Designing a minibinder for a Campylobacter NosL family protein

The target is a NosL family protein from Campylobacter: MKFIALLLSAVFALWAGNLTSEANINAYKGAKERIELPKDARCAVCGMPIKNKQWATLIKAGGKDYYFDGVKDMAHFYFADDVAKEAYVSDYYTLEKIDAKEAFYVHGSNVFGPMGEEFIPFKDEAKANSFMKDHAGKGVIKFDEIKTFIGK

The starting binder has 67 residues: GITPEELEELRELREAIIANKAMLAAGGLSEEEEDKTEDDLEAAQTIFERLVDPIVNRTAREAAEAQ

The two are predicted to dock like this:
Amino acid sequence: MKFIALLLSAVFALWAGNLTSEANINAYKGAKERIELPKDARCAVCGMPIKNKQWATLIKAGGKDYYFDGVKDMAHFYFADDVAKEAYVSDYYTLEKIDAKEAFYVHGSNVFGPMGEEFIPFKDEAKANSFMKDHAGKGVIKFDEIKTFIGK
Amino acid sequence: GITPEELEELRELREAIIANKAMLAAGGLSEEEEDKTEDDLEAAQTIFERLVDPIVNRTAREAAEAQ
């Protein structure tokens, strides 16, 4: 009886992450907040299902949440009028939710989003600059500068 | 090369991936819990894969500069 109970405890110990799996998962998730997509979320611009959650972007306006498949589609929605909006993007490396106005964007790189060429967002300017060098990017810009690249 | 902080982050991500896979395999999750666990697994896998990119590129640049 005692040895069987010890073996079962050893199995839980081999799953140290599993025995404390919820705690490990919560501790990891608590390091950085992500954009949370609703089930079956669709891009508010093109109407397509958002398949690649790593490209998720979000606008909060008028008490509603609008989700997008990438920065480019979100920017088209944002700059379509002057209505007050909160906009969020996902850091390319960490998936951390970033205020879109605080992020740094690499444009013209060889890393494509779901709809082709994309603005690649980063929390840190140094990481954006390194990504630009690594991926043949044309420049690092801020959110309001995106307006000129999407024909506004 | 890889820094101690980067190595530790990769280890933590690997443990989270294993833990989420084990939770899905064990069963007993509600549909909502299962969906969230799958999302967290996918996120951890994405971050793990993307964390390697800057490490590899930095290592290559350092090797080229040493020549």
């Amino acid at each position: 009886m005692k040895f069987i109970a010890l073996l079962l405890s050893a199995v839980f110990a081999l799953w140290a992450g599993n025995l404390t799996s919820e705690a490990n998962i919560n501790a990891y998730k608590g390091a950085k907040e992500r954009i949370e997509l609703p089930k079956d979320a669709r891009c508010a611009v093109c109407g397509m299902p958002i398949k690649n959650k790593q490209w998720a972007t979000l606008i909060k306006a008028g008490g509603k949440d609008y989700y997008f498949d990438g920065v480019k589609d979100m920017a088209h929605f944002y700059f379509a009028d002057d209505v007050a909006k909160e906009a969020y993007v996902s850091d390319y490396y960490t998936l951390e939710k970033i205020d879109a106005k605080e992020a740094f964007y690499v444009h013209g790189s060889n890393v494509f989003g779901p709809m082709g060429e994309e603005f690649i967002p980063f929390k840190d300017e140094a990481k954006a600059n390194s990504f630009m060098k690594d991926h043949a990017g044309k420049g690092v810009i801020k959110f309001d500068e995106i307006k000129t690249f999407i024909g506004k | 090369g890889i820094t101690p902080e980067e190595l530790e982050e990769l280890r933590e991500l690997r443990e989270a991936i294993i833990a989420n896979k084990a939770m899905l395999a064990a069963g007993g999750l509600s549909e909502e819990e299962e969906d969230k666990t799958e999302d967290d697994l996918e996120a951890a896998q994405t971050i793990f894969e993307r964390l390697v990119d800057p490490i590899v590129n930095r290592t290559a640049r350092e090797a080229a500069e040493a020549q």

The site combines aromatic and nonpolar side chains, including target Y28, Y92, Y93 and L95, with the positively charged R34, K39 and K53. The binder's second helix makes most of the starting contacts and also reaches target D134 and H135, while its first helix adds a few more. All structures and outcomes here are computed predictions, untested by experiment. Every mutation is in the binder and is made on the best design so far.

1. How does the design with D to A at position 40 bind compared with the start? It is predicted to bind more tightly. Binder D40, on the second helix, forms a salt bridge with target R34, which alanine only grazes. Binder D39 takes up that bridge, so the gain may come from shedding a redundant charge while R34 keeps a partner. A40 is carried forward.

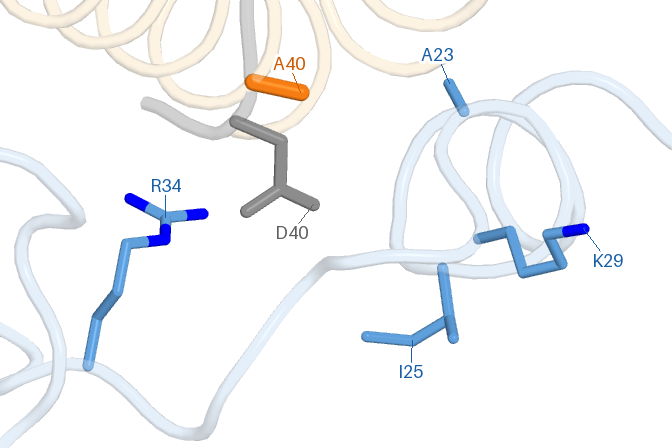
D to A at position 40, with the old side chain gray, the new one orange, and target A23, I25, K29 and R34 blue. In every panel, a dashed line is a polar contact in that particular model; only those that persist from model to model count as bonds in the text.

2. What follows from M to K at position 23 with E to Q at position 33? Predicted binding is essentially unaltered. On the first helix, binder M23 brushes target L19, and K23 brushes target N24 in a shifted pose. Position 33 has no lasting contact either way. Both seem peripheral, and neither mutation is kept.

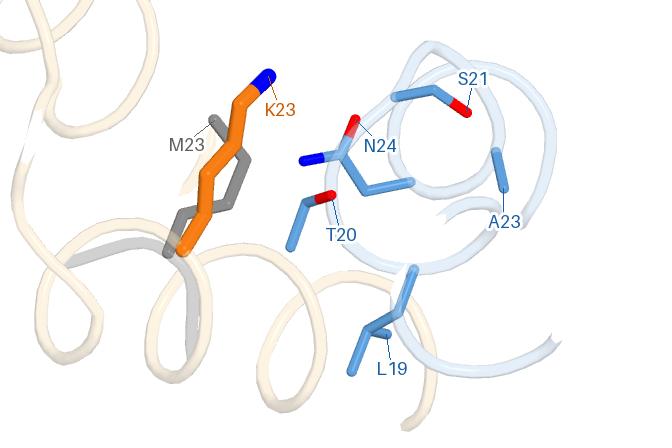
M to K at position 23, with target L19, S21 and N24.

3. Does N to D at position 20 with M to Q at position 23 strengthen, weaken or preserve binding? It roughly preserves it, by this prediction. Binder N20 has no steady partner, whereas D20 grazes target A27. As the binder shifts, its Q23 rests against target N24 and its I47 against target Y28. The added contacts bring no clear benefit, and the design is set aside.

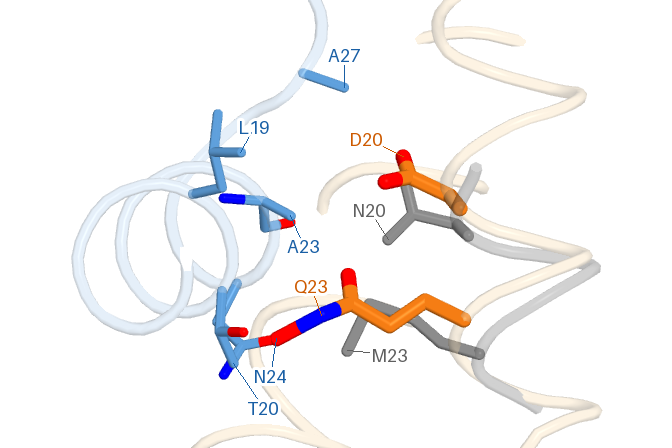
N to D at position 20 and M to Q at position 23, with target L19, N24 and A27.

4. Does T to S at position 46 give a stronger binder, a weaker binder or no change? A weaker binder is predicted. Binder T46, on the second helix, sits against target Q54 and L95, and serine hardly reaches either. Serine keeps the hydroxyl but lacks the methyl group, which suggests that this small nonpolar piece supplies useful packing. T46 stays.

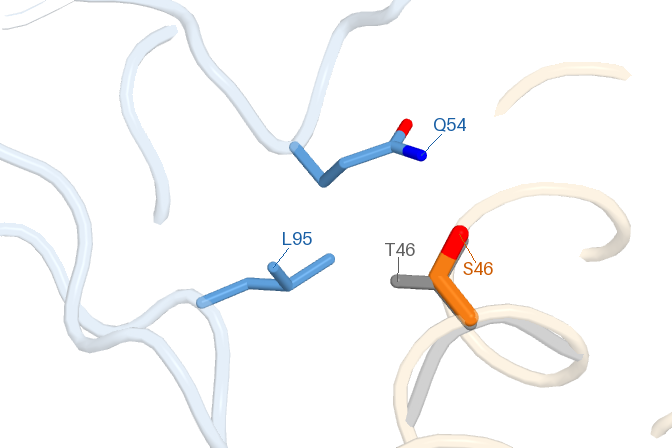
T to S at position 46, with target Q54 and L95 and the old binder laid onto the new pose.

5. Is N to F at position 20 with N to A at position 57 an improvement? No, it is a large predicted regression. Binder N20 has no steady contact, while binder N57 lies against target D134. The mutant cannot be placed reliably, so its contacts are unknown. Either the new aromatic bulk or the lost polar side chain could be responsible, and both mutations are dropped.

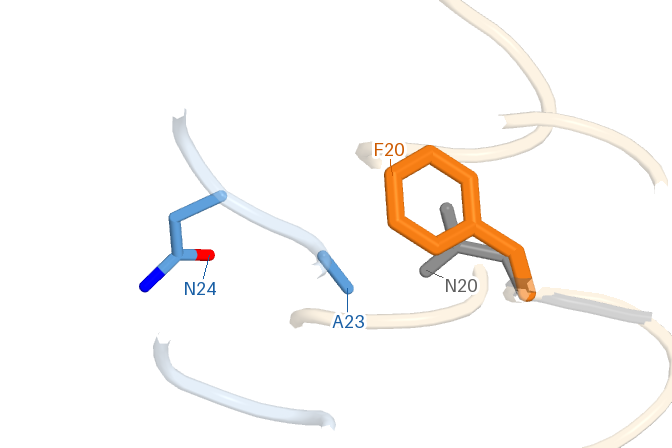
N to F at position 20, laid onto the earlier design's pose, with target A23 and N24.

6. How does the design with N to L at position 20 and D to W at position 35 compare with the best design so far? It is expected to bind more weakly. Binder L20 gains contact with target N24, and binder W35 lies against target P38 and K39, replacing a salt bridge to K39. Nonpolar contact may be a poor substitute for that charge pair, though the two effects cannot be separated. Neither is kept.

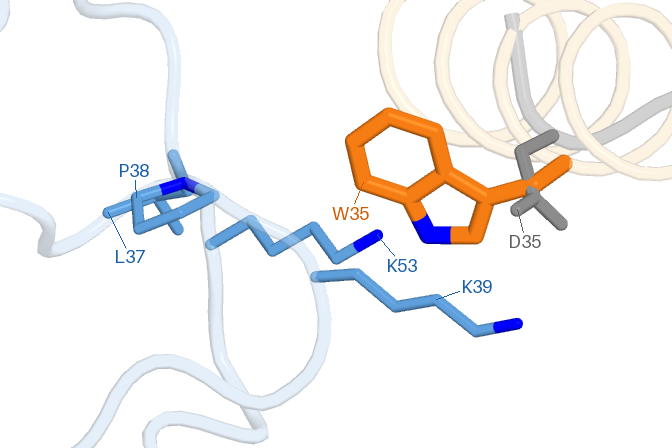
D to W at position 35, with target L37, P38, K39 and K53.

7. What is the consequence of E to S at position 31? Modelled binding is about the same. Binder E31 forms a salt bridge with target K39, whereas serine finds no regular partner. The pose moves, and binder I47 meets target Y28. This bridge seems dispensable, perhaps because binder D35 also pairs with that lysine. E31 remains.

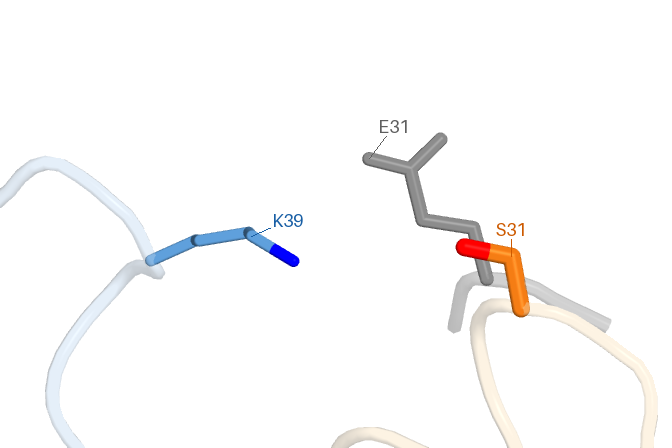
E to S at position 31, with target K39.

8. Is D to E at position 53 likely to strengthen, weaken or preserve binding? It weakens it, by this prediction. Binder D53 hydrogen bonds to target H135. The longer glutamate touches and hydrogen bonds to both target Y92 and H135, and binder M23 and I47 gain contacts as the pose changes. These contacts do not explain the loss, although the extra length may push the helix out of a better position. D53 stays.

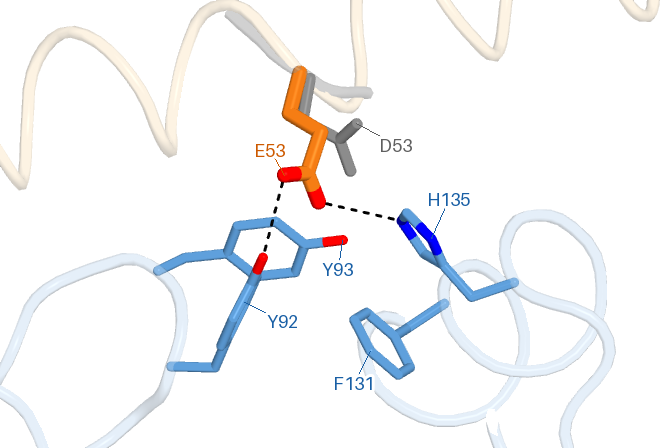
D to E at position 53, with target Y92, Y93, F131 and H135.

9. Where does R to L at position 50 with D to H at position 53 belong: stronger, weaker or unchanged? Far weaker, as modelled. Binder R50 lies against target Y92 and Y93 and hydrogen bonds to the Y92 backbone, while binder D53 bonds to target H135. The mutant has no trustworthy pose. Leucine's side chain cannot make arginine's hydrogen bond, a plausible cause, but histidine may contribute too. Both are discarded.

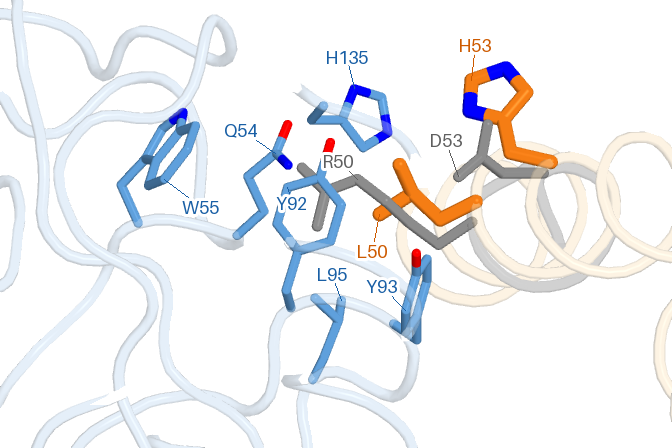
R to L at position 50 and D to H at position 53, with target Y92, Y93 and H135.

10. Does E to K at position 9 with D to E at position 35 improve binding? No, predicted binding falls sharply. Binder E9, on the first helix, touches and hydrogen bonds to target Y28, and binder D35 pairs with target K39. The pose shifts and neither replacement holds a contact, even though position 35 keeps its charge. Either loss may matter, and the design is not retained.

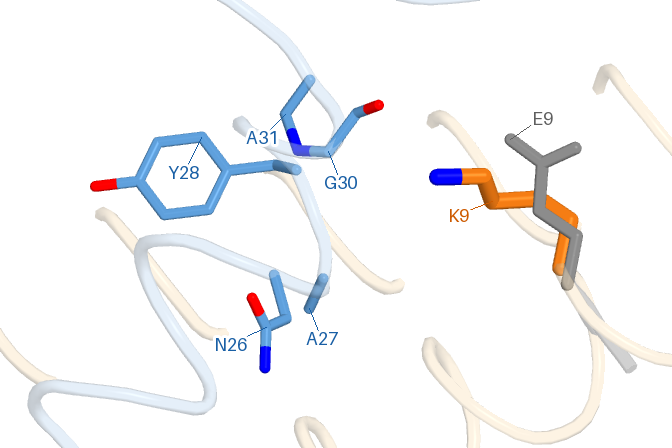
E to K at position 9, with target A27, Y28 and G30.

11. How does the design with A to T at position 40 bind relative to the best design so far? More weakly, according to the prediction. Both side chains only skim target R34, so that contact offers no explanation. The pose does move, and threonine's branched side chain may fit less easily or suit the helix less well than alanine. A40 stays.

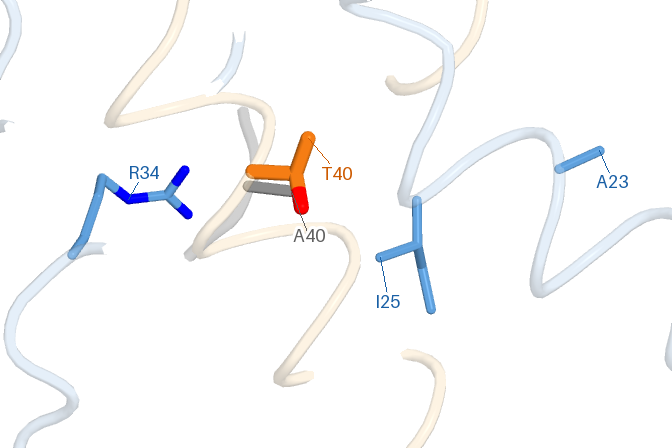
A to T at position 40, with target A23, I25 and R34.

12. What results from A to M at position 16 with A to K at position 43? Greatly reduced binding is predicted. Binder A16 rests on target A27, and binder A43 on target R34. No dependable pose emerges for the mutant. Long side chains may crowd these spots, and lysine may repel the target's arginine, but neither cause is isolated. Both alanines remain.

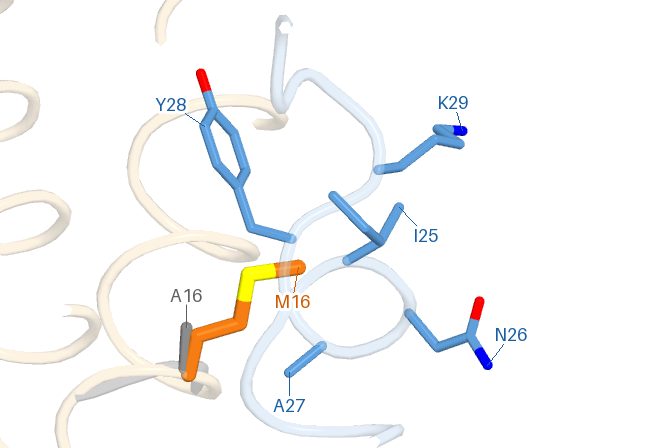
A to M at position 16, laid onto the earlier design's pose, with target I25, A27 and Y28.

13. Would E to D at position 9 with R to I at position 11 strengthen, weaken or preserve binding? It strengthens it, by this computed estimate. The shorter binder D9 still lies against target Y28 but loses the hydrogen bond, and binder I47 gains contact with the same tyrosine. Position 11 has no steady partner before or after. The hydrogen bond appears unnecessary, though the source of the gain is unclear. Both mutations are carried forward.

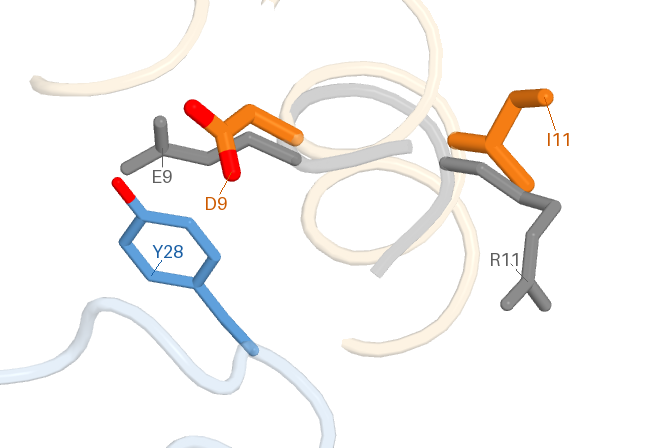
E to D at position 9 and R to I at position 11, with target Y28.

14. Is the binder with L to G at position 51 and P to Y at position 54 stronger, weaker or unchanged? It is predicted to be much stronger. Binder L51 only brushes target Y28 and Y93, and glycine has no steady contact. Binder P54 touches target Y93, while Y54 also reaches target K127 and S130. Binder I47 leaves target Y28. The broad ring and the removal of a proline from a helix could both help, although the glycine's share is unknown. Both mutations are carried forward.

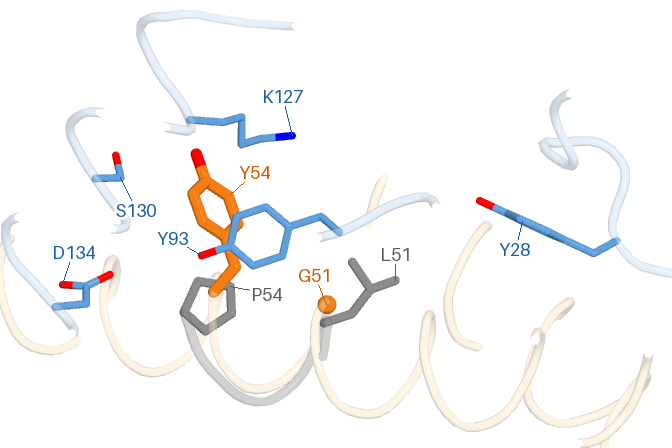
L to G at position 51 and P to Y at position 54, with target Y28, Y93, K127 and S130.

15. Does A to F at position 40 represent an improvement? No, it is a predicted regression. Binder A40 now has no regular partner, and phenylalanine reaches target N26, A27 and Y28. However, binder D9, E31 and D53 lose their respective interactions with target Y28, K39 and H135. The ring seems to gain local contact at the expense of the wider fit. A40 stays.

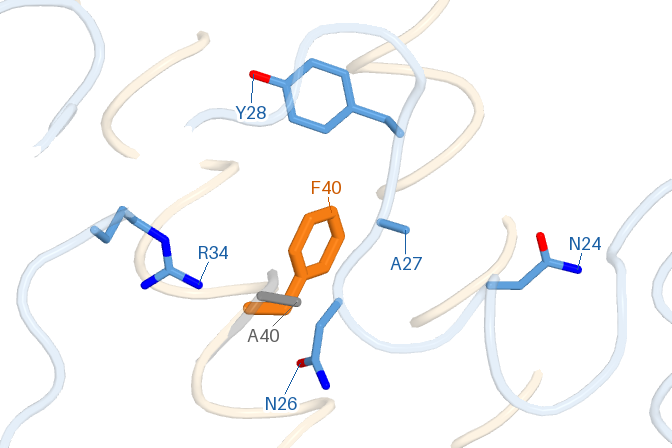
A to F at position 40, with target N26, A27, Y28 and R34.

16. How does the design with D to P at position 9 compare with the best design so far? It is modelled as binding more weakly. Binder D9 rests on target Y28, whereas proline only grazes target K29. Binder E8 gains a salt bridge to that lysine and binder D39 settles against target K53, but binder Y54 loses target S130. Losing the Y28 contact, perhaps with distortion of the first helix by proline, may outweigh the gains. D9 is kept.

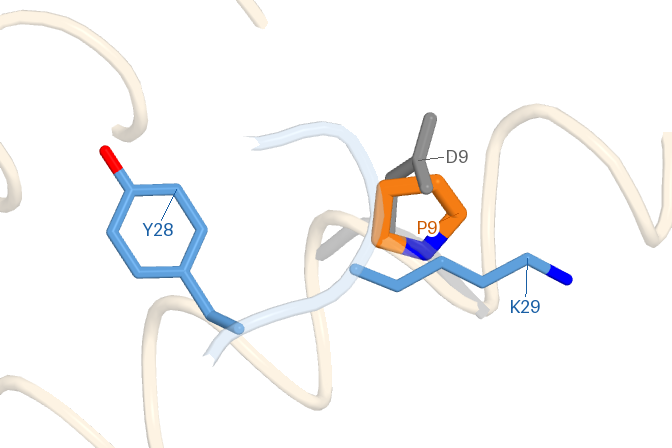
D to P at position 9, with target Y28 and K29.

17. What does A to H at position 19 do to binding? It leaves it about the same in the prediction. Binder A19, on the first helix, scarcely meets target N24. Histidine holds no contact, while binder A40 comes to lie against that asparagine. Position 19 seems to contribute little, and A19 remains.

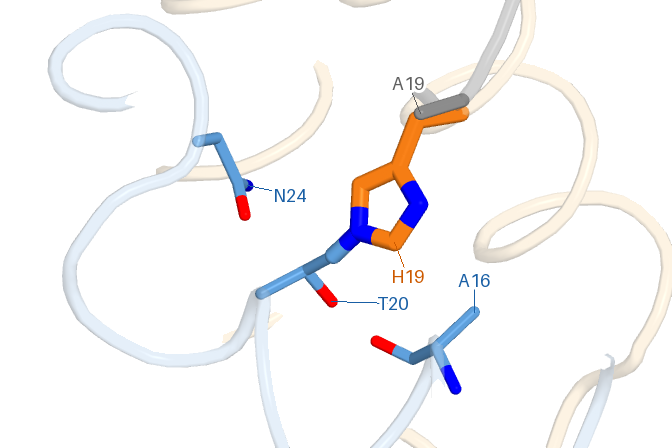
A to H at position 19, with target A16, T20 and N24.

18. Does E to R at position 33 with R to M at position 50 strengthen, weaken or preserve binding? It weakens it greatly, by this prediction. Position 33 loses only a faint contact with target S21. Binder M50 still lies against target Y92 and Y93 but lacks arginine's hydrogen bond to the Y92 backbone, and binder D9 loses target Y28. The missing bond is a likely cause, consistent with design 9, although R50 is never changed alone. Neither mutation is kept.

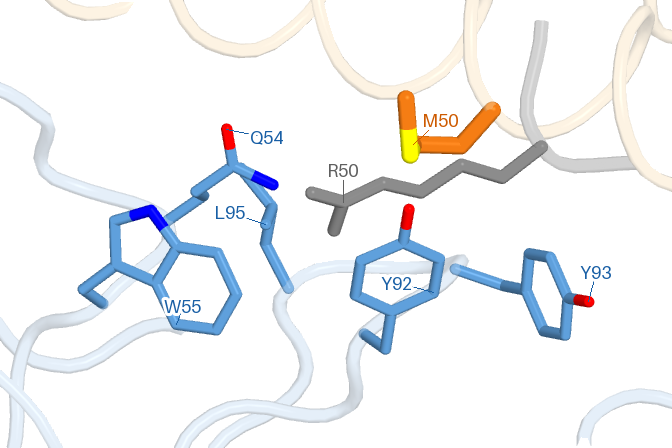
R to M at position 50, with target Q54, Y92, Y93 and L95.

The best overall is design 14, which carries D9, I11, A40, G51 and Y54. It has a confidently modelled interface and is predicted to bind far better than the start. Its sequence is: GITPEELEDLIELREAIIANKAMLAAGGLSEEEEDKTEDALEAAQTIFERGVDYIVNRTAREAAEAQ

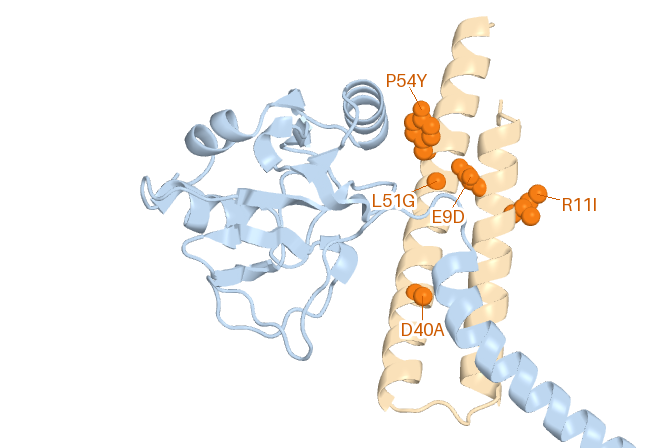
The final complex, with the target pale blue, the binder pale orange and side chains that differ from the start as orange spheres.

The predictions favor a binder whose second helix lies along target Y92 to L95. Binder T46 and I47 supply packing at target L95, with threonine preferred to serine at 46. Arginine at 50 appears valuable for combining tyrosine contacts with a backbone hydrogen bond, and aspartate suits position 53, beside target H135, better than glutamate. Tyrosine at 54, introduced together with glycine at 51, accompanies the largest gain and spans target Y93, K127 and S130.

Around this core, the favored design places binder N57 and R61 at target D134, and acidic side chains opposite target R34, K39 and K53, although the bridge from binder E31 seems expendable. On the first helix, binder D9, E12 and L13 gather around target Y28. Binder positions 19 and 23 tolerate the substitutions tried.

The predictions favor alanine at position 40 over aspartate, threonine or phenylalanine, and disfavor proline at 9. With less certainty, because the mutations come in pairs, they also argue against enlarging binder A16 and A43, putting large nonpolar residues at 20, or replacing binder D35 or R50. Extra contacts at one position are a poor guide unless the rest of the interface keeps its fit.